# Substitutions in a minibinder against phosphoglycerate mutase

The target was 2,3-bisphosphoglycerate-dependent phosphoglycerate mutase from Gammaproteobacteria, a glycolytic enzyme. The binder was a 69-residue miniprotein with two helices joined by a loop.

Target sequence: MKPLLQLVLLRHGQTLWNKQHRSTGWADVGLTEAGERQAREAGRALAAAGFQFDTFYSSQLHRAKATMEIVKSEMRCDASSILERWRLNERHIGAFEGLGPFAVVSKYGLRRFIQCQLCYDVSPPPLALDDARFPGNQERFAGIEAENWPRAESMKQTWLRVRPFWEGEIVPALRSRRRLLIVSHKNTLRLLLEAITGRPASFFDMLSVRACKPLVFELDDDLRPLRGYVVKRSPNG

Starting binder: MTKLEQEFKVAYAFVNFLDALENYYDYKTEDYENPSPEYLKAKRQATKDYKKARKDFFKALKEYERDNR

Here is the predicted structure of the unmutated complex.
């Protein structure tokens, strides 16, 4: 009798721009104090439930890495390294980066604002190549091959750059029976959920991708999810 | 009301709807045994806020689409 394959997904903790409704994307905004508390609670919940992990993946973005570091500290897993993968970065939101909704609507219109949130293949307006926010103008992304620097991404375009990591790294790691913890971002995790379940994640099913609520999948050898659930906190916590 | 003013009205309603939806789903998925009265009150309020915000957004969007055909 073989144990099921294990995959745990975790969205990073709250950031200041989350509180301010500013589009974040690849902007490198850090966790708030509340975001750090969320990460500690997630780590304690995973430890109390008896989870153990062999492989720890994060995006390059500090909010995801910091969340993973806090979770690992709470789980006493500090000796293991974090594998940073740019393909786990958030959807790049192009010219919307750093803007609140009214600034987006004023500059780019209501239709584009709503369609980018709701439609799979609608991208934000692309950044100009000389924009300081373009990844090619930032040293922290210099390790990404230049043809892969996005100027903006739809959800479809995000999936196209996530898919090689899913197929080439996550799937083989699961089939080797490694127990994976992945910390990433709302849109990227929604795409991973679609890959796991084979079904489009609806816009209104926000339950699956919430800040620091660990989502567990137990999979058979064909990578079909047999069980999916959120790790619950203590009733007193 | 100008088109930009209508757009801000819809955008405001949309942001409120998204916030209320996330808050509602936080309470909907947590199933505490013997929750406190404060928790239950907050859960009921989150449900109420979500239903109102949803109604306001779809009303605002419908009015905008009608006025800007």
């Amino acid at each position: 009798m073989k144990p099921l394959l294990q995959l745990v997904l975790l969205r990073h903790g709250q950031t200041l721009w989350n509180k301010q409704h500013r589009s974040t994307g690849w902007a490198d905004v850090g966790l708030t104090e509340a975001g750090e508390r969320q990460a500690r609670e997630a780590g304690r919940a995973l430890a109390a439930a008896g989870f153990q992990f062999d492989t720890f993946y994060s995006s390059q973005l500090h909010r995801a890495k910091a969340t993973m570091e806090i979770v690992k500290s709470e789980m006493r897993c500090d000796a293991s390294s974090i594998l940073e993968r740019w393909r786990l970065n958030e959807r790049h939101i192009g010219a919307f980066e750093g803007l609140g909704p009214f600034a987006v609507v004023s500059k780019y219109g209501l239709r584009r604002f709503i369609q980018c949130q709701l439609c799979y293949d609608v991208s934000p307006p692309p950044l100009a190549l000389d924009d300081a926010r373009f990844p090619g103008n930032q040293e922290r992304f210099a390790g990404i091959e230049a043809e892969n620097w996005p100027r903006a991404e739809s959800m479809k375009q995000t999936w196209l750059r996530v898919r090689p990591f899913w197929e080439g790294e996550i799937v083989p790691a699961l089939r080797s029976r490694r127990r994976l913890l992945i910390v990433s971002h709302k849109n990227t995790l929604r795409l991973l959920l679609e890959a796991i379940t084979g079904r489009p994640a609806s816009f209104f099913d926000m339950l699956s991708v919430r800040a620091c609520k660990p989502l567990v999948f137990e999979l058979d050898d064909d990578l079909r999810p047999l069980r999916g659930y959120v790790v619950k906190r203590s009733p007193n916590g | 009301m100008t088109k930009l003013e209508q757009e801000f009205k819809v955008a405001y309603a949309f942001v409120n709807f998204l916030d209320a939806l996330e808050n509602y789903y936080d309470y909907k998925t947590e199933d505490y045994e013997n929750p406190s009265p404060e928790y239950l009150k907050a859960k009921r309020q989150a449900t109420k806020d979500y239903k109102k915000a949803r109604k306001d957004f779809f009303k605002a969007l419908k009015e905008y689409e009608r006025d800007n055909r």

The site included a largely hydrophobic helical patch (target Phe102, Val105, Leu110, Phe113 and Ile114), loop residues Phe203, Phe204 and Leu207, and basic residues such as Lys186 and Arg210. The binder's first helix supplied most of the starting contacts, helped by its loop and second helix.

All structures and outcomes here are model predictions, and none was measured. Each trial made several substitutions in the running best, initially the starting binder, and was compared with it.

## Trial 1: Glu7→Phe + Phe14→Ile + Leu21→Met

These substitutions were expected to lower affinity sharply. Binder Glu7 had lain against target Val105 and Leu110, Phe14 against Phe113, Ile114 and Gln117, and Leu21 against Phe203. The variant could not be placed reliably on the target, so its contacts offered no explanation. The starting binder remained the running best.

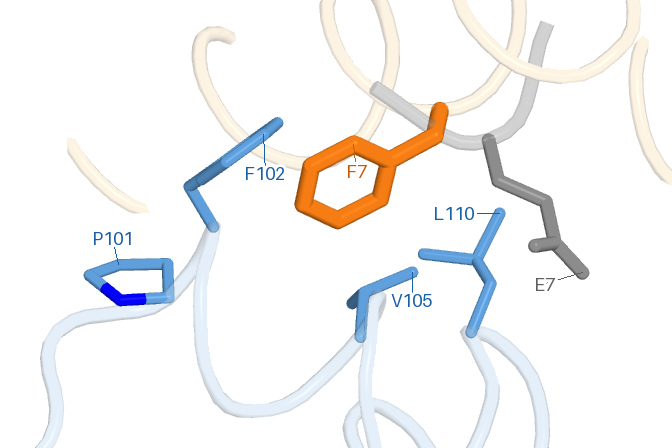
Glu7→Phe near target Phe102, Val105 and Leu110, with the old side chain gray, the new one orange and target residues blue. Here and below, any dashes link polar atoms that lie close in one sampled model; the description keeps to bonds found in a majority of the models.

## Trial 2: Phe14→Leu + Asp26→Leu + Tyr32→Asn

This combination yielded a looser predicted binder and was dropped. Binder Leu14 kept the phenylalanine's partners. Leu26 rested on target Arg210 and Lys213 but could not form the aspartate's salt bridge to Arg210. Asn32 only grazed target Lys232, where tyrosine had hydrogen-bonded to Arg233. Binder Asp19 and Glu30 also lost links to target His21 and Lys213, respectively, so weakened polar pairing was a plausible cause.

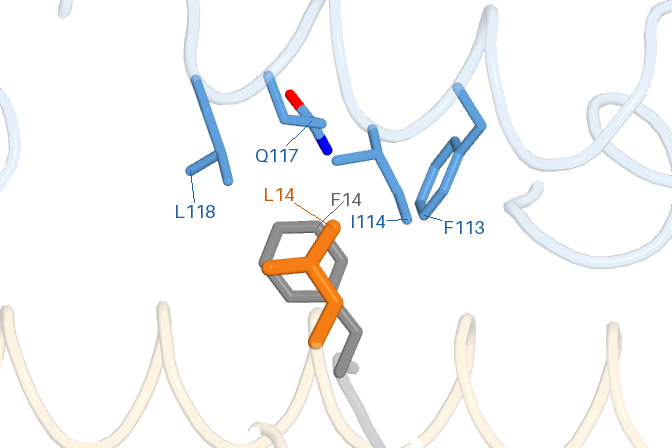
Phe14→Leu beside target Phe113, Ile114, Gln117 and Leu118.

## Trial 3: Tyr25→Gly + Tyr32→Pro + Tyr39→Asp

With these substitutions, binding rose, per the model. Binder Tyr39, in the second helix, had made no lasting contact, whereas Asp39 formed a salt bridge with target Lys232. The other changes removed contacts. Gly25 merely brushed target Ser208, where tyrosine had packed on Leu207 and hydrogen-bonded to the Phe204 backbone, and Pro32 gave up the bond to Arg233.

Elsewhere, binder Leu18 reached target Gln117 and binder Glu22 paired with target Arg11. Removing bulky rings may have let the binder settle differently, though no substitution could be credited alone. The variant became the running best.

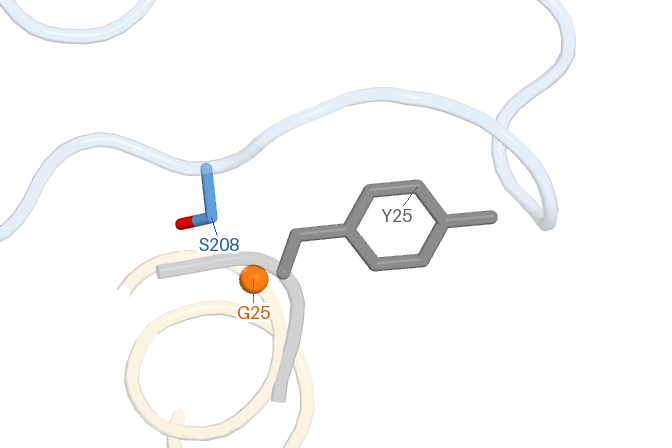
Tyr25→Gly near target Ser208, with the old binder overlaid on the new pose.

## Trial 4: Glu30→Phe + Asn34→Pro

This variant's interface was predicted to bind better. In the binder's loop, Glu30 had made a backbone hydrogen bond to target Arg227. Phe30 packed among target Thr197, Leu207, Phe217, Arg227 and Gly228, and bonded backbone to backbone with Gly228. Binder Thr29 and Asp31 also settled against target Tyr229, while Lys28 paired with target Asp205.

An aromatic ring suits such a partly hydrophobic surface and may have anchored the loop. Position 34 made no stable contact before or after, but proline could have helped by stiffening the loop. Both substitutions were carried forward.

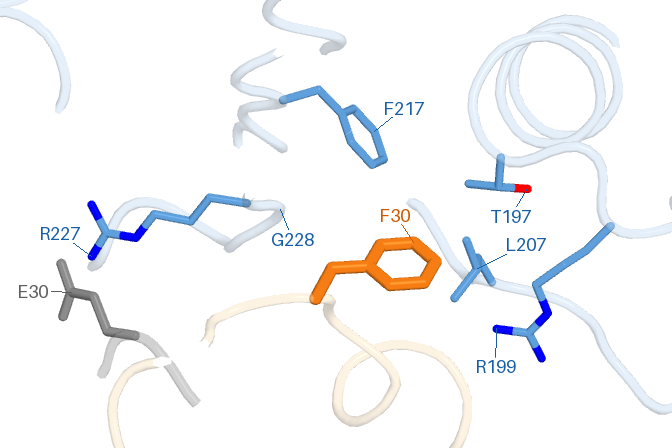
Glu30→Phe among target Thr197, Leu207, Phe217, Arg227 and Gly228, with the old binder overlaid on the new pose.

## Trial 5: Tyr12→Asp + Phe17→Leu

The modeled complex suggested that this pair left binding about the same. Binder Leu17 still packed on target Phe204, so a smaller hydrophobe seemed adequate there. Asp12 touched target Phe102, where Tyr12 had held no stable contact. Binder Tyr27 gained contacts around target Leu207, perhaps offsetting the loss of binder Asp26's salt bridge to Arg210. The running best stood.

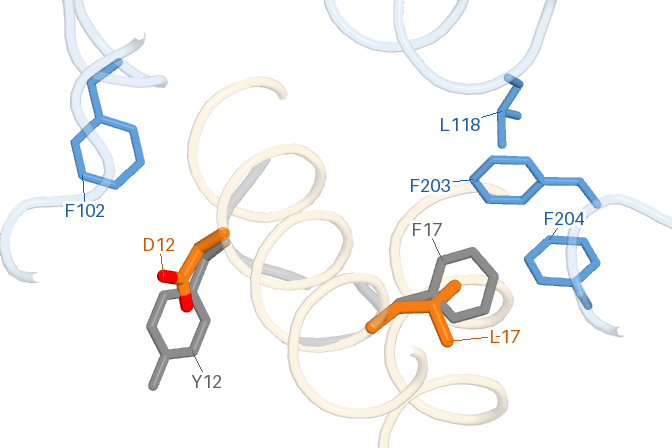
Tyr12→Asp and Phe17→Leu with target Phe102, Leu118, Phe203 and Phe204.

## Trial 6: Glu7→Asp + Leu18→Ile + Lys28→Arg

These substitutions were expected to leave affinity intact, and were not kept. Each preserved its side chain's chemical class. Binder Asp7 still met target Val105 and Leu110, and Ile18 still met Gln117 and Phe203. Arg28 lost the lysine's bonds to target Asp205, and binder Glu22 moved from target Arg11 to Lys186. Neither of the broken salt bridges therefore appeared essential.

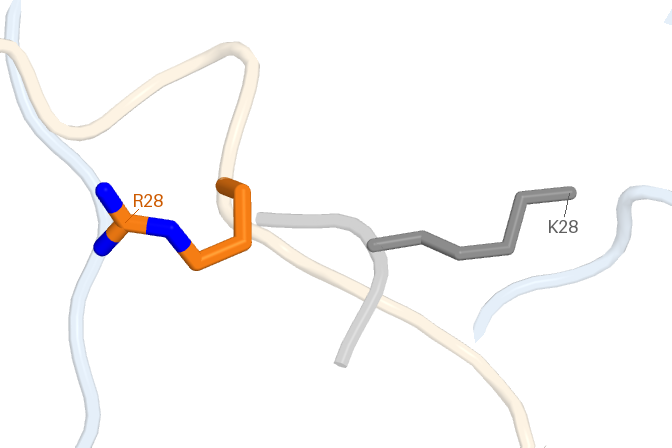
Lys28→Arg, with the old binder overlaid on the new pose and no target residue near enough to draw.

## Trial 7: Phe8→Tyr + Glu22→Lys

This pair yielded a much looser predicted binder and was discarded. Binder Tyr8 kept the ring's packing on target Phe102 and Val105. Glu22 had formed a salt bridge with target Arg11 and a backbone hydrogen bond to Ser208. Lys22 lost both and put a positive charge close to that arginine. Repulsion was the likeliest explanation, although a cost from the tyrosine could not be excluded.

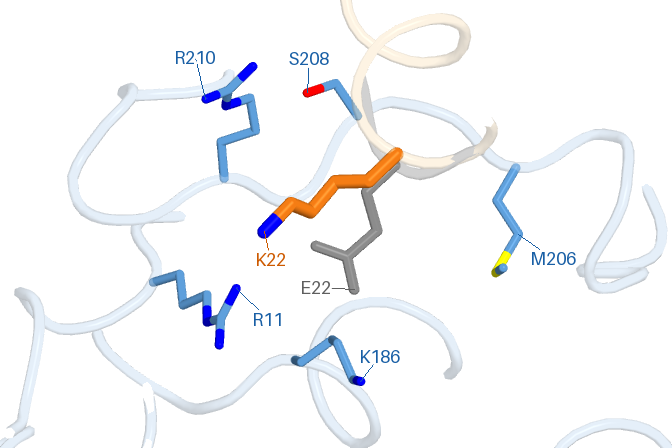
Glu22→Lys near target Arg11, Lys186, Ser208 and Arg210.

## Trial 8: Phe57→Tyr + Phe58→Tyr + Tyr64→Glu

With these changes to the second helix, modeled binding dropped. Binder Phe57, Phe58 and Tyr64 had packed on target Ile114, Phe204 and Leu110, respectively. Tyr57 moved to Leu110, while Tyr58 and Glu64 made no lasting contact. The pose shifted, and binder Leu21 left target Phe203. Added hydroxyls and a carboxylate probably suited these hydrophobic partners poorly. None was carried forward.

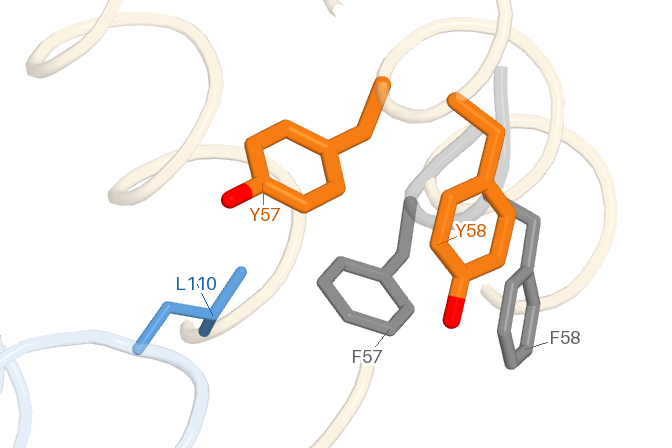
Phe57→Tyr and Phe58→Tyr with target Leu110, the old binder overlaid on the new pose.

## Trial 9: Phe8→His + Lys28→Met + Leu61→Phe

This variant was predicted to bind worse and was set aside. Binder His8 kept its packing on target Phe102 and Val105 and added a hydrogen bond to Ser106. Phe61 packed on target Leu110 and Ile114, where leucine had only grazed Ile114. Met28 gave up the bonds to target Asp205, and binder Asp31 and Phe58 left target Tyr229 and Phe204, respectively. The Asp205 bonds had also vanished in trial 6 without penalty, so the contacts identified no clear cause.

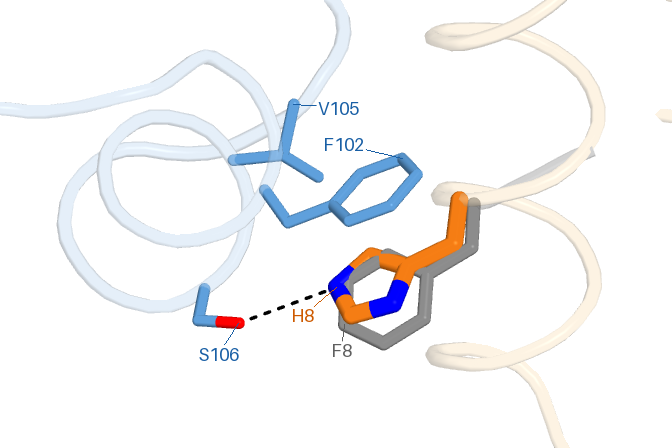
Phe8→His beside target Phe102, Val105 and Ser106.

## Trial 10: Phe14→Met + Glu22→Met + Glu33→Gln

The modeled complex suggested that these substitutions loosened binding. Binder Met14 retained target Phe113, Ile114, Gln117 and Leu118, and Gln33 lost only a glancing contact with Arg227. Met22 kept the backbone bond to target Ser208 but traded the Arg11 salt bridge for packing on Lys186. Together with trial 7, this hinted that the basic surroundings favored an acid at position 22. The running best was unchanged.

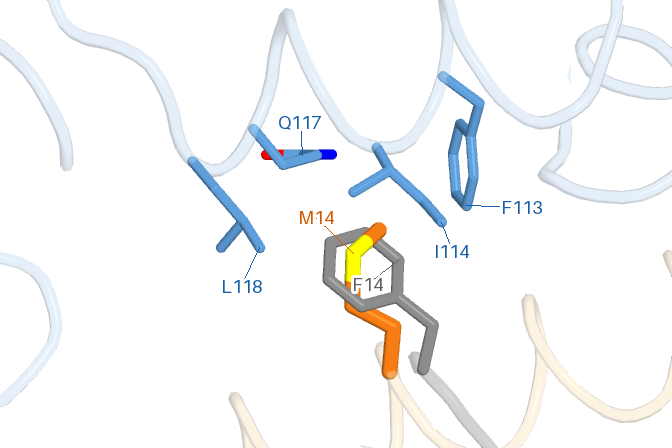
Phe14→Met against target Phe113, Ile114, Gln117 and Leu118.

## Trial 11: Phe14→Leu + Asn23→Arg + Thr29→His

This set was expected to leave affinity about the same, and was not adopted. Binder Leu14 again kept the ring's partners, suggesting that it need not have caused the decline in trial 2. Arg23 lost the asparagine's hydrogen bond to target Arg210. His29 exchanged the threonine's contact with target Tyr229 for packing on Leu207 and Leu215 and a bond to the Ser208 backbone. Gains and losses may have balanced.

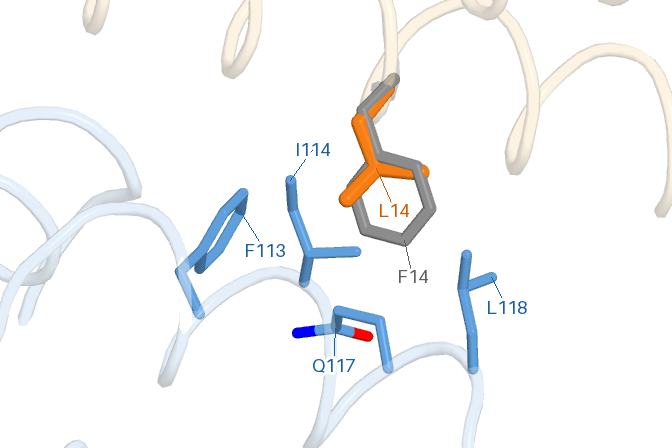
Phe14→Leu among target Phe113, Ile114, Gln117 and Leu118.

## Trial 12: Asp31→Met + Glu33→Phe

This pair yielded a binder predicted to match the running best, which stayed in place. Binder Met31 lost the aspartate's salt bridge to target Arg227 and its packing on Arg227 and Tyr229, and its backbone bond moved from Gly228 to Val230. Phe33 took over that packing, where glutamate had only brushed Arg227. The loop seemed able to meet this strand in more than one way.

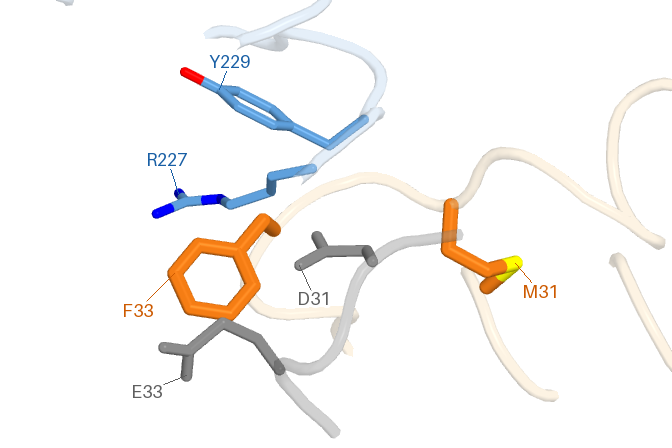
Asp31→Met and Glu33→Phe near target Arg227 and Tyr229, with the old binder overlaid on the new pose.

## Trial 13: Ala11→Arg + Leu18→Ser + Leu21→Met

With these substitutions, binding fell steeply, per the model. Binder Ala11 had nestled against target Phe102 and Phe113. Arg11 in the binder instead met target Pro101, Phe102 and Val105, and binder Phe8 and Val15 lost packing nearby. Ser18 scarcely reached the target, where leucine had packed on Gln117 and Phe203. Met21 retained target Phe203. Crowding at position 11 and lost hydrophobic bulk at 18 could both have contributed. The variant was dropped.

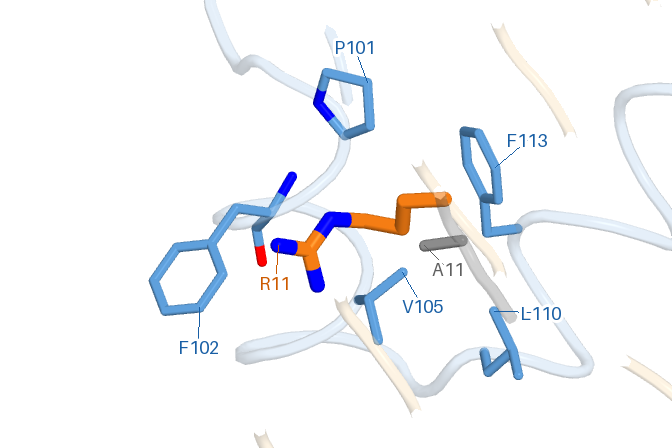
Ala11→Arg amid target Pro101, Phe102, Val105, Leu110 and Phe113.

## Trial 14: Glu7→Lys + Phe8→His + Asp26→Trp

This variant was predicted to bind no differently and was not kept. Binder Lys7 held target Val105 but lost Leu110, while His8 kept the ring's packing and hydrogen-bonded to Ser106 and the Phe102 backbone. Trp26 replaced the salt bridge to target Arg210 with packing on Val209, Arg210, Lys213 and Val230, plus a backbone bond to Ser208. Its broad ring may have compensated for the missing charge.

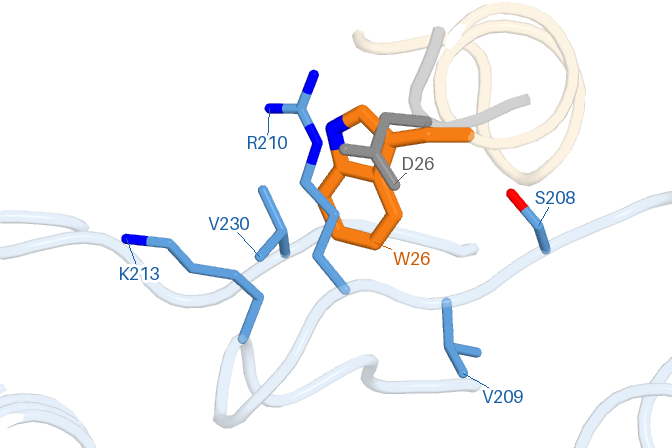
Asp26→Trp beside target Ser208, Val209, Arg210, Lys213 and Val230.

## Trial 15: Ala11→Lys + Pro32→Lys

The modeling suggested that this pair greatly loosened binding, and it gave no trustworthy pose. Binder Ala11 had packed on target Phe102 and Phe113, and Pro32 by now rested on target Arg227. A long, charged side chain might fit badly in the hydrophobic patch, and another might be repelled by the arginine, but no contacts were available to confirm either idea. Neither was retained.

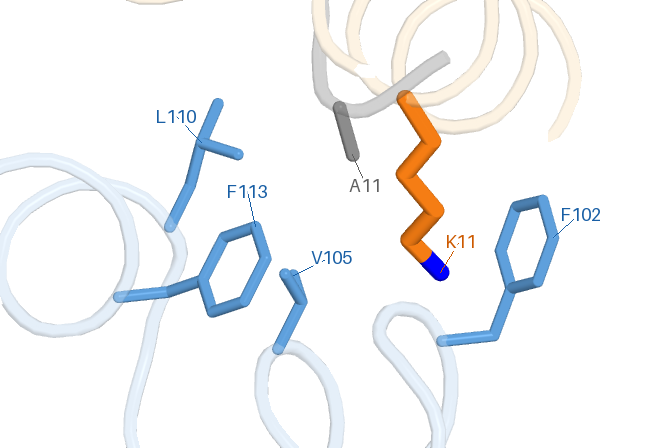
Ala11→Lys near target Phe102, Val105, Leu110 and Phe113.

## Trial 16: Ala11→Val + Asp39→Asn

These substitutions were expected to lower affinity, and the running best stood. Like the arginine before it, binder Val11 left target Phe113 for Pro101 and Val105 while keeping Phe102, and binder Phe8 lost Val105. Even a modest hydrophobic enlargement may thus have been too much. However, Asn39 also reduced the salt bridge with target Lys232 to a hydrogen bond, so the effects could not be separated.

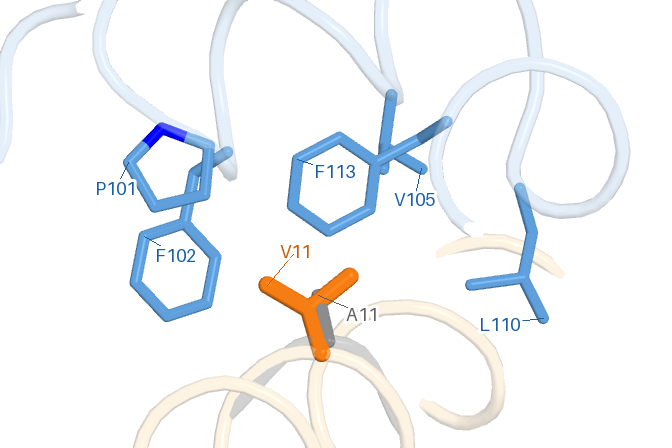
Ala11→Val beside target Pro101, Phe102, Val105, Leu110 and Phe113.

## The final design

The best design came from trial 4 and carried Tyr25→Gly + Glu30→Phe + Tyr32→Pro + Asn34→Pro + Tyr39→Asp. It was predicted to bind far better than the starting binder, with a confidently modeled interface.

Final binder: MTKLEQEFKVAYAFVNFLDALENYGDYKTFDPEPPSPEDLKAKRQATKDYKKARKDFFKALKEYERDNR

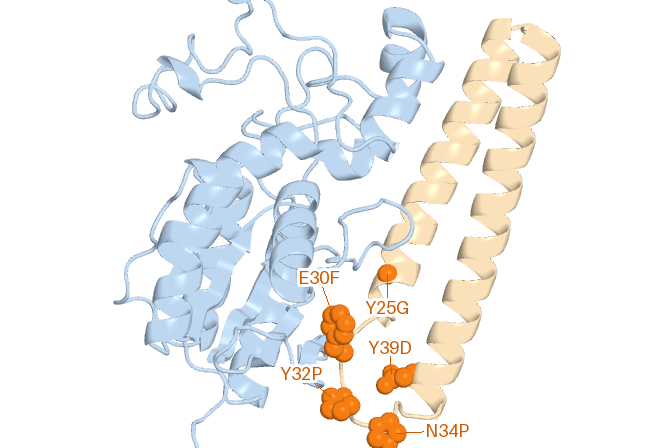
The whole final complex, with the target pale blue, the binder pale orange and the side chains changed from the start as orange spheres.

## What this target wants from a binder

The predictions favored a largely hydrophobic first helix, with binder Phe8, Ala11 and Phe14 on the target's helical patch, and Phe17, Leu18 and Leu21 over target Phe203 and Phe204. Position 11 appeared to need a small side chain, since every variant enlarging it fared worse. Histidine at 8, leucine at 14 or 17 and isoleucine at 18 were each tolerated in some combination. Binder Phe57, Phe58 and Tyr64 added hydrophobic support from the second helix.

The predictions also favored an aromatic ring at binder position 30 against target Leu207 and Phe217, in a loop that followed Gly25 and carried prolines at 32 and 34. Acids suited position 22, near target Arg11 and Lys186, and position 39, opposite target Lys232. Positions 26, 29, 31 and 33 allowed more variety.

The modeled outcomes argued against bulk at binder position 11, positive charge at 22, a small polar residue at 18 and added polarity on the second helix's hydrophobic contacts. Because the substitutions were always tested in groups, each of these preferences remained an inference.